Side-chain variants of a minibinder against Ta0236

The starting design was an 81-residue minibinder that met its target, protein Ta0236 from Thermoplasma acidophilum, with two helices, a long loop and two strands. All complexes described here were modeled and all outcomes predicted from them, with nothing measured.

Target sequence: MHDLIMSMAEVDISLDIGTKAVRLARAAASSYLRNEKLPDPPADPIFQEKHGVFTTINTYPGNTLRGCIGFPEPYYPLGEGIIRSSIYAATEDPRFEPMKIDEISHVTFEVSILTQPVEITVNPEDRPKAVHIGRDGLIAVYNGASGLLLPQVATEYRMNPEEFLEALCEKAGLWEGCWKYKKVKISKFQATVFGEKDPEGVVEKR

Starting binder: NVEELYRQLIELYRRLQADPDPAERERIIRELTRIYERLKELLREEVRSGRRDPDRPGRGGRYAMAFQWDPDENSYIPVYM

Here is the predicted structure of the unmutated complex.
Amino acid sequence: MHDLIMSMAEVDISLDIGTKAVRLARAAASSYLRNEKLPDPPADPIFQEKHGVFTTINTYPGNTLRGCIGFPEPYYPLGEGIIRSSIYAATEDPRFEPMKIDEISHVTFEVSILTQPVEITVNPEDRPKAVHIGRDGLIAVYNGASGLLLPQVATEYRMNPEEFLEALCEKAGLWEGCWKYKKVKISKFQATVFGEKDPEGVVEKR
Amino acid sequence: NVEELYRQLIELYRRLQADPDPAERERIIRELTRIYERLKELLREEVRSGRRDPDRPGRGGRYAMAFQWDPDENSYIPVYM
């Protein structure tokens, strides 16, 4: 990968932008739950650029998953994507009941802004060498099934590249070693993550 | 029987992607909606009861796709959880 391209991807998103992103996510979910007008995205140009995005909502202070929905493909401008992903994470995550408004002050919001996924095109046996733990998230697609793992999953669970690829296969509902098969499409992306330290509190870059 | 419902959803979504005629498209969307609502019921119960860890990578999170209705596209689109 060209050094300039990697450097720009890793440095382009300031804490100021990240704070606006997280504030937008909270405002969107809050406004939706109150049946109020949804917030407008910030004016900053990046919010008009198409990016993949995830909104993650965790309980506070328990810090357990309460909802997480997103999309790696740049379907929408970032601002719209944050609004949509936040509302869906709060109300349409199939694993959890829809959030109620009295819950909003007991959760923290986290926004992950993604680079465009790039297919790993090396021979399957070399795929682990193309995966950088702690930097790369992964997507697998095969015959309509797919799965995705964010970059922090590998570091949180102390995985090496092969273990990360195996976890990806399981997430996609595929077989053990699926990544060794050339017809399984595997892509990588990076994420810049910002989240509240506590509800409505200081936003940190993660 | 979460695995079976998920398999049915993936197949219905594949058929939807094949650009069926309007009548068939409407039938597929209706069936996808029915099965997805049933899947959500089962997933929520398994998570609530502690039989499934929704956050566990590679385990308990084996259903990688969710679906959301997009009124602009008048269709379901895949999302990730």

The binder's second strand lay against a target strand, where its Y80 made a backbone hydrogen bond with target G70. Its second helix ran along the target loop from P94 to E97, which binder P54 and the C-terminal M81 also reached. The first helix touched target N143 to A145, and the long loop extended to target Y157, E170 and K171. Each variant was compared with its parent, the best design up to that point.

M81F, at the binder's C-terminus, came out behind in the prediction. Like methionine, phenylalanine rested on target P94 and R95, but the backbone hydrogen bond to target K171 disappeared and the binder shifted, taking its I10 away from target G144 and A145. A rigid ring may fit here less easily than a flexible chain.

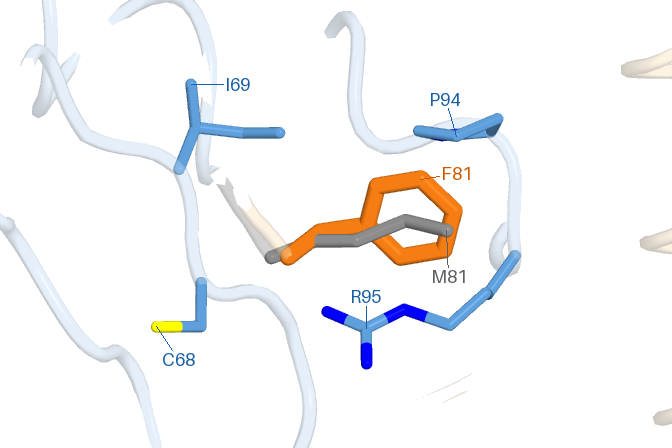
M81F near target C68, I69, P94 and R95, with the old binder laid onto the new pose, the old side chain gray, the new one orange and target residues blue. In every panel, a dashed line is a polar contact in that particular model; a bond that most other predictions lack is treated as absent in the text.

M81I was predicted to be harmless but no gain, so methionine stayed. Isoleucine kept the contacts with target P94 and R95, while its backbone bonded to target R95 instead of K171. The binder again shifted and lost its I10 contacts, so those losses alone seem not to explain the phenylalanine result.

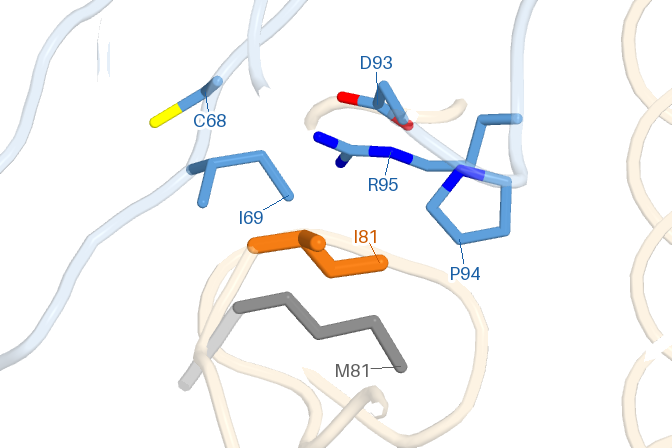
M81I beside target I69, D93, P94 and R95.

L39F in the second helix and G60A in the long loop together came out ahead in the prediction and gave a new parent. Leucine had made no lasting contact, whereas phenylalanine reached target P94. Nearby, binder L43 met target R95 and binder R44 bonded to the backbone of target P94. Position 60 had no steady partner before or after. A ring against proline is a favorable pairing and a plausible cause, though neither mutation was tested alone.

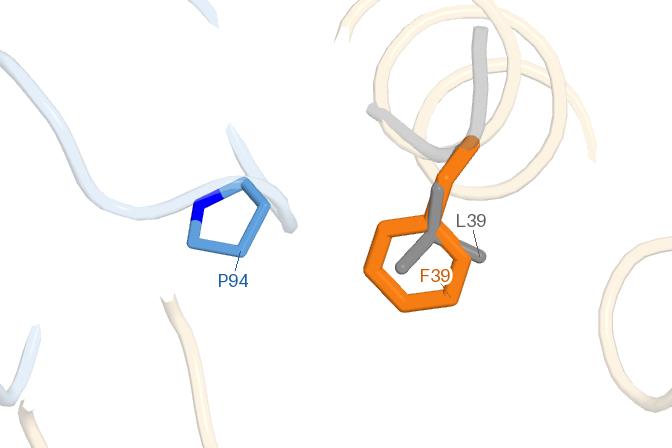
L39F shown with target P94.

Combining R14N in the first helix with A64W in the loop was predicted to be harmful. Arginine had hydrogen-bonded to the backbone of target N143 and alanine had rested against target K171, but neither replacement held a contact, and the binder moved. Asparagine may have been too short or tryptophan too bulky.

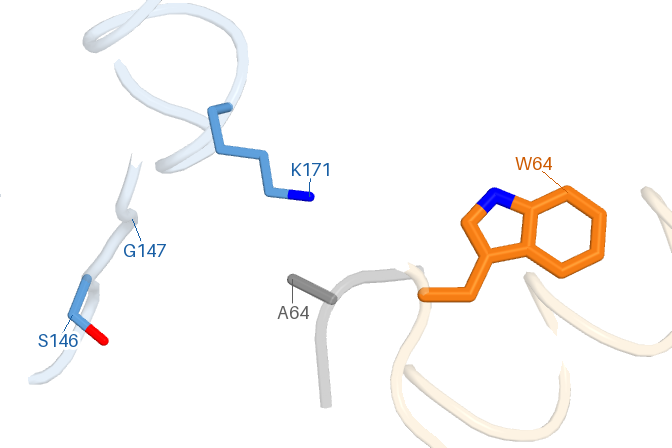
A64W with target S146, G147 and K171.

R14Q with the reversion F39L came out far behind in the prediction. The mutations removed the arginine that had bonded to target N143 and the ring that had touched target P94. The binder could not be placed reliably, so no new contacts could be read, and the cost could not be divided between the two.

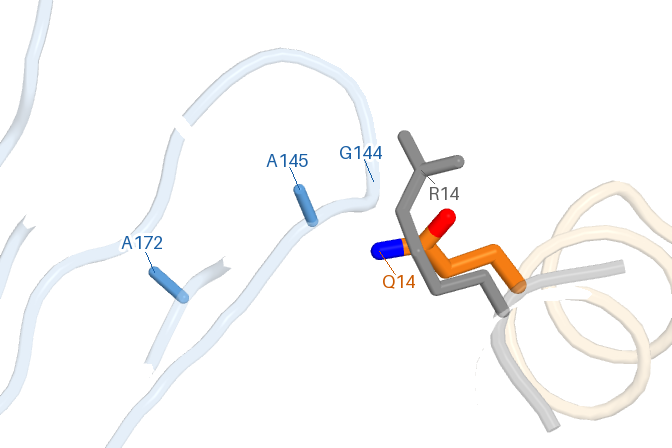
R14Q near target G144, A145 and A172, with the old binder superimposed on the new pose.

The loop mutation P57R came out level with the parent in the prediction and was not kept. Proline had lain against target V153 and Y157. Arginine instead touched target R95 and made a backbone bond to target K171, placing its charge near two other positive groups. A new salt bridge from binder R59 to target E156 may have offset that repulsion.

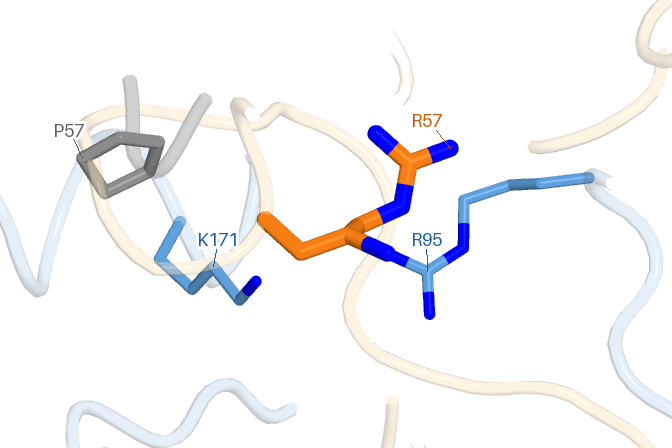
P57R with target R95 and K171, the old binder overlaid on the new pose.

G58Y, one position along, was predicted to be very harmful. Glycine had only grazed target E170 and K171, while tyrosine settled against target E156 and Y157, with a backbone bond to the former. The binder shifted, however, separating its R14 from target N143 and its F39 from target P94. The loop may need glycine's small size or backbone freedom here.

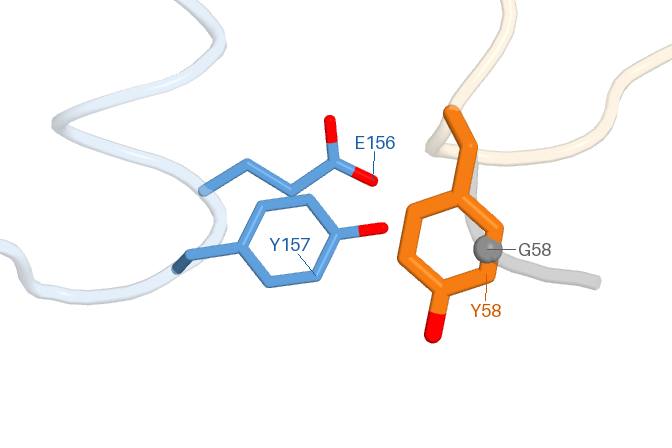
G58Y beside target E156 and Y157, the old binder overlaid on the new pose.

P54R in the loop, paired with M65L in the first strand, probably came out behind in the prediction. Proline had touched target R95 and F96 and made a backbone bond to that arginine, whereas its replacement found no stable partner. Methionine had covered target A145 and S146, but leucine only brushed target G144 and S146. Either loss could have mattered.

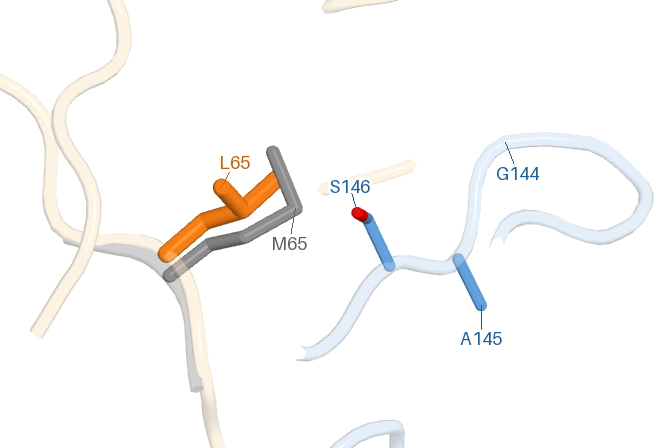
Binder M65L with target G144, A145 and S146.

The loop pair P54Y and A64W was predicted to be harmful. Tyrosine kept proline's contact with target F96 but lost its hold on target R95. Tryptophan this time stayed against target K171. Both variants carrying A64W fell behind, which casts suspicion on bulk at that position, but each included a second mutation.

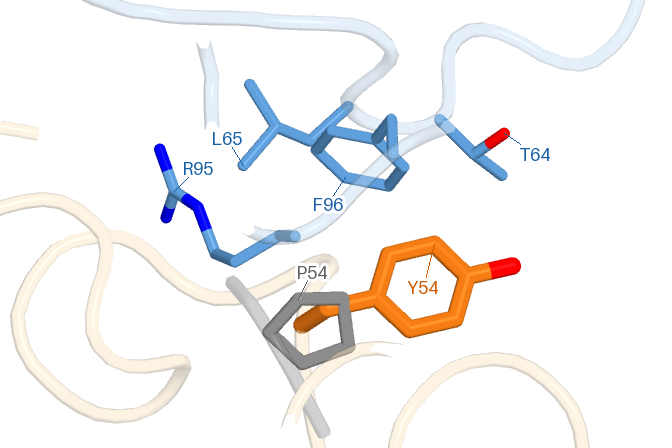
Binder P54Y near target T64, L65, R95 and F96.

R62Y, also in the loop, came out slightly ahead in the prediction and was carried forward. Arginine had only skimmed the target from E170 to G173, while tyrosine lay against target E170 and K171. The ring probably offered a surface for the aliphatic parts of those side chains, and removing a positive charge beside the lysine may also have helped.

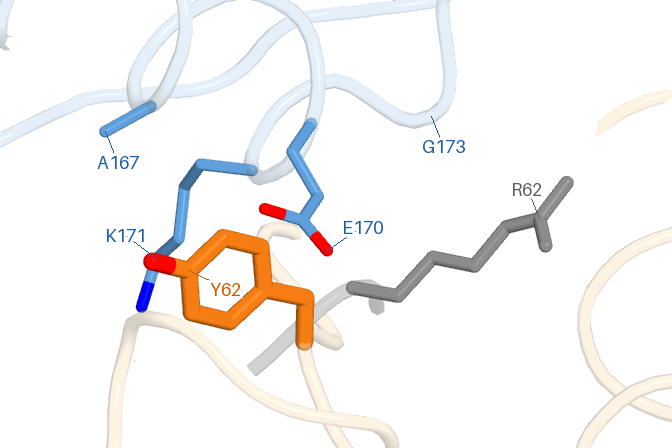
R62Y beside target A167, E170, K171 and G173.

In the second strand, Y80N was predicted to be harmful, though with some doubt. Asparagine preserved the backbone bond with target G70, the hydrogen bond to target S146 and the contacts with target F54 and P72, but no longer nestled against the serine. Since the polar bonds survived, any cost probably came from losing the ring's broad nonpolar surface.

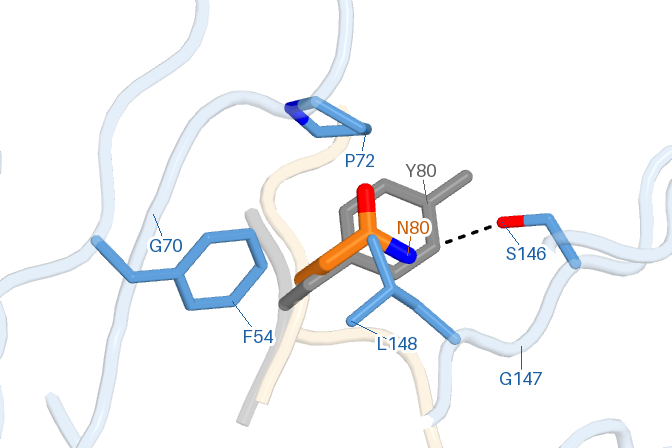
Y80N among target F54, G70, P72, S146 and L148.

Lengthening a loop acid with D55E made no real difference to the prediction, and the parent stood. Glutamate still touched target L65 and added a hydrogen bond to its backbone, but also approached the like charge of target E156. Binder R44 meanwhile lost its bonds to the backbone of target D93 and P94. Gains and losses may have canceled.

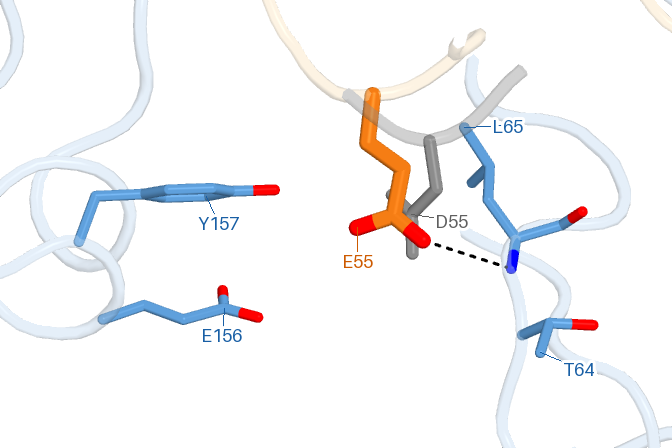
D55E with target T64, L65, E156 and Y157.

Y36I in the second helix came out behind in the prediction. Tyrosine had made only glancing contact with target E92 and P94, and isoleucine made none that lasted. Further along the helix, binder R44 lost its bonds to target D93 and P94 and its contact with target R95, so the tyrosine may have helped indirectly by positioning the helix.

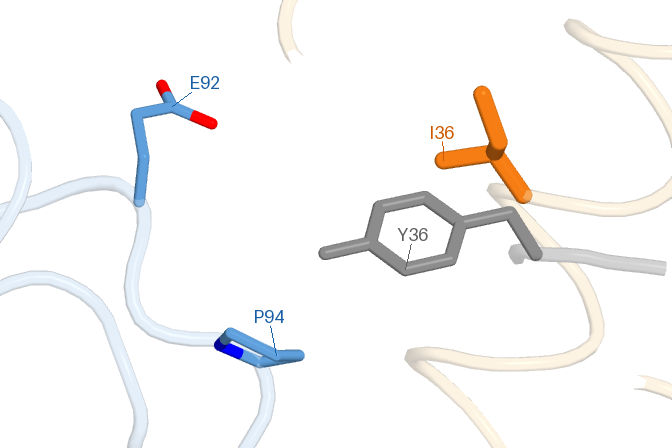
Y36I near target E92 and P94.

The prediction put D55V behind the parent. Valine touched target L65 as aspartate had, and no contact was lost, so the contacts do not explain the result. Given that glutamate was tolerated, this loop position may prefer a polar or acidic side chain.

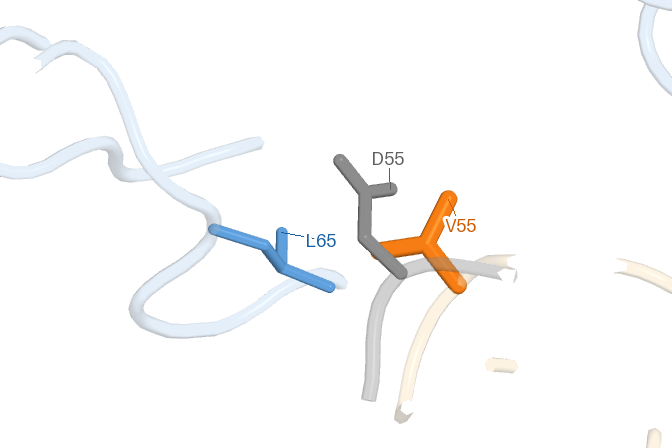
D55V shown with target L65.

V47Q in the second helix, together with M81L, was predicted to be harmful. Glutamine traded valine's contact with target F96 for contact with target R95 and a bond to its backbone. Leucine kept methionine's interactions and also reached target I69. Both sites looked reasonable, but binder R44 lost its hold on target D93 and R95 while gaining a salt bridge to target E97. Neither mutation could be singled out.

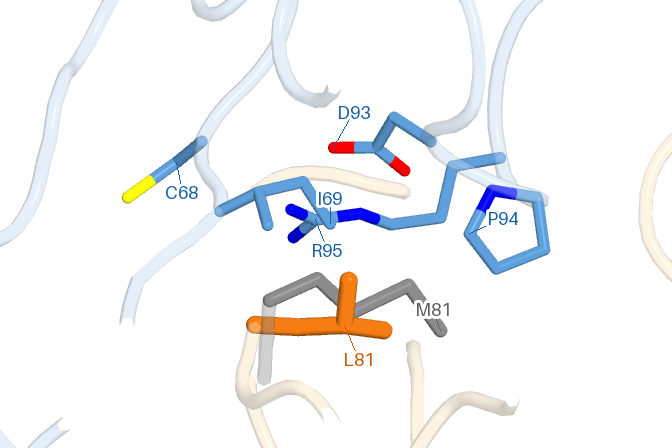
M81L beside target I69, D93, P94 and R95.

Y62D in the loop and Q68V in the first strand came out ahead in the prediction, and both entered the parent. Where tyrosine had leaned on target E170 and K171, aspartate formed salt bridges with target R95 and K171. Valine kept glutamine's contacts with target Y88 and E92, and binder R44 gained a salt bridge to target E97. Charge pairing is an attractive explanation, but valine also suits a strand, and their contributions were not separated.

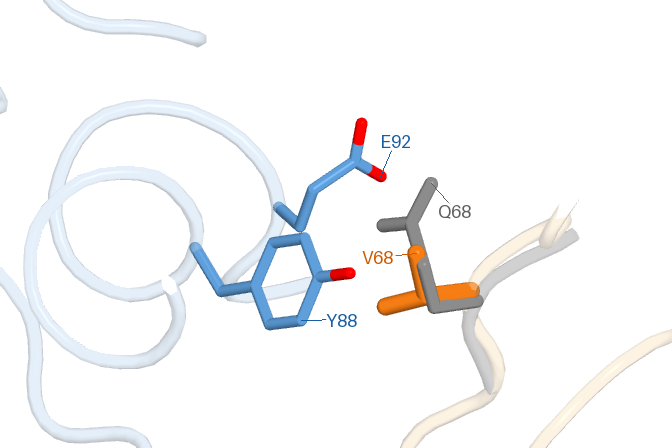
Binder Q68V with target Y88 and E92.

D55R with Y80F was predicted to be neutral and was not adopted. Arginine left target L65 for hydrogen bonds to target N58 and N63 and a salt bridge with target E156, suggesting that position 55 favored polarity more than a particular charge. Phenylalanine lost the hydrogen bond to target S146 and the contact with target L148, but kept the backbone pairing and the contacts with target F54 and P72. The hydroxyl may be dispensable, unless the arginine compensated for it.

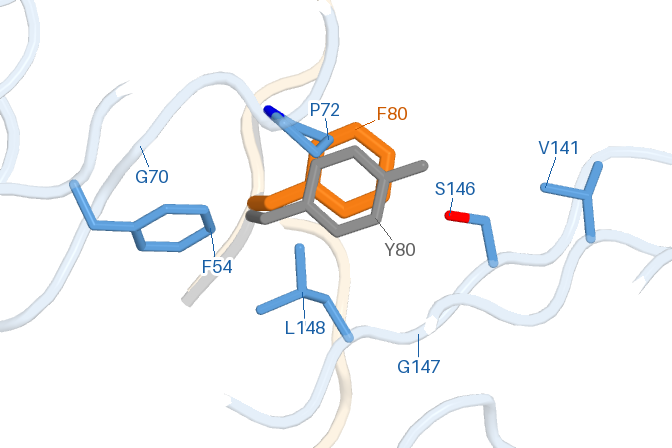
Y80F among target F54, G70, P72, S146 and L148.

R52Y, early in the long loop, was predicted to be slightly helpful and was kept. Arginine had lacked a steady partner, whereas tyrosine lay against target R95. Binder V47 also met that residue, although binder P54 lost its backbone bond to it. An aromatic ring is probably a better neighbor for the target's arginine than another positive charge.

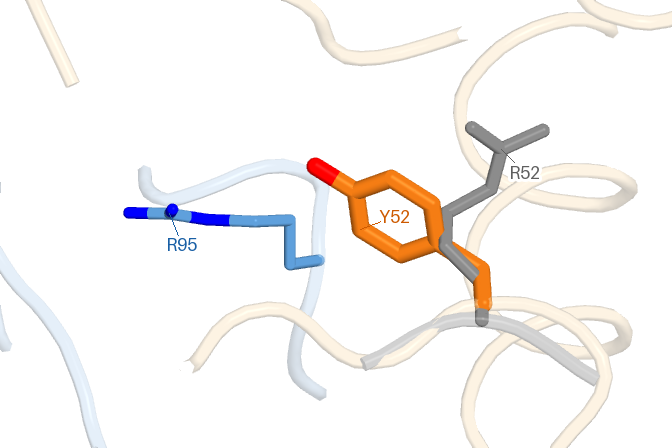
R52Y beside target R95.

That variant was the best overall. Carrying L39F, R52Y, G60A, R62D and Q68V, it came out far ahead of the starting design in the prediction, with a confidently modeled interface.

Final binder: NVEELYRQLIELYRRLQADPDPAERERIIRELTRIYERFKELLREEVRSGRYDPDRPGRAGDYAMAFVWDPDENSYIPVYM

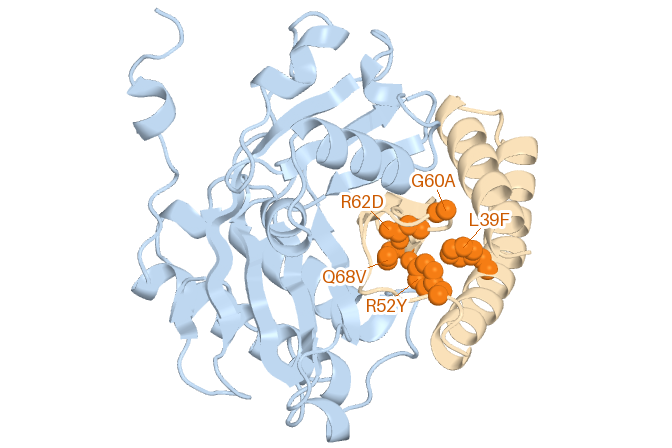
The final complex, with the target pale blue, the binder pale orange and side chains that differ from the start as orange spheres.

The predictions favor a binder that surrounds target P94 and R95 with aromatic and aliphatic side chains, here F39, L43, V47, Y52 and M81, with binder P54 against target F96. They favor complementary charges around that patch: binder R44 and R48 for target E97, binder D62 for target K171, and binder D70 for target R84. On the binder's strands, the preferred arrangement has valine at 68 against target Y88 and probably an aromatic ring at 80, whose backbone pairs with target G70.

The predictions also favor keeping binder Y36 and G58, a polar residue at 55, and methionine or isoleucine at 81. They argue against a ring at 58 or 81, valine at 55 and isoleucine at 36. On the weaker evidence of paired mutations, they also discourage shortening binder R14 or F39, replacing P54 or enlarging A64. A new local contact is best avoided when it pulls the second helix away from the target's P94 loop.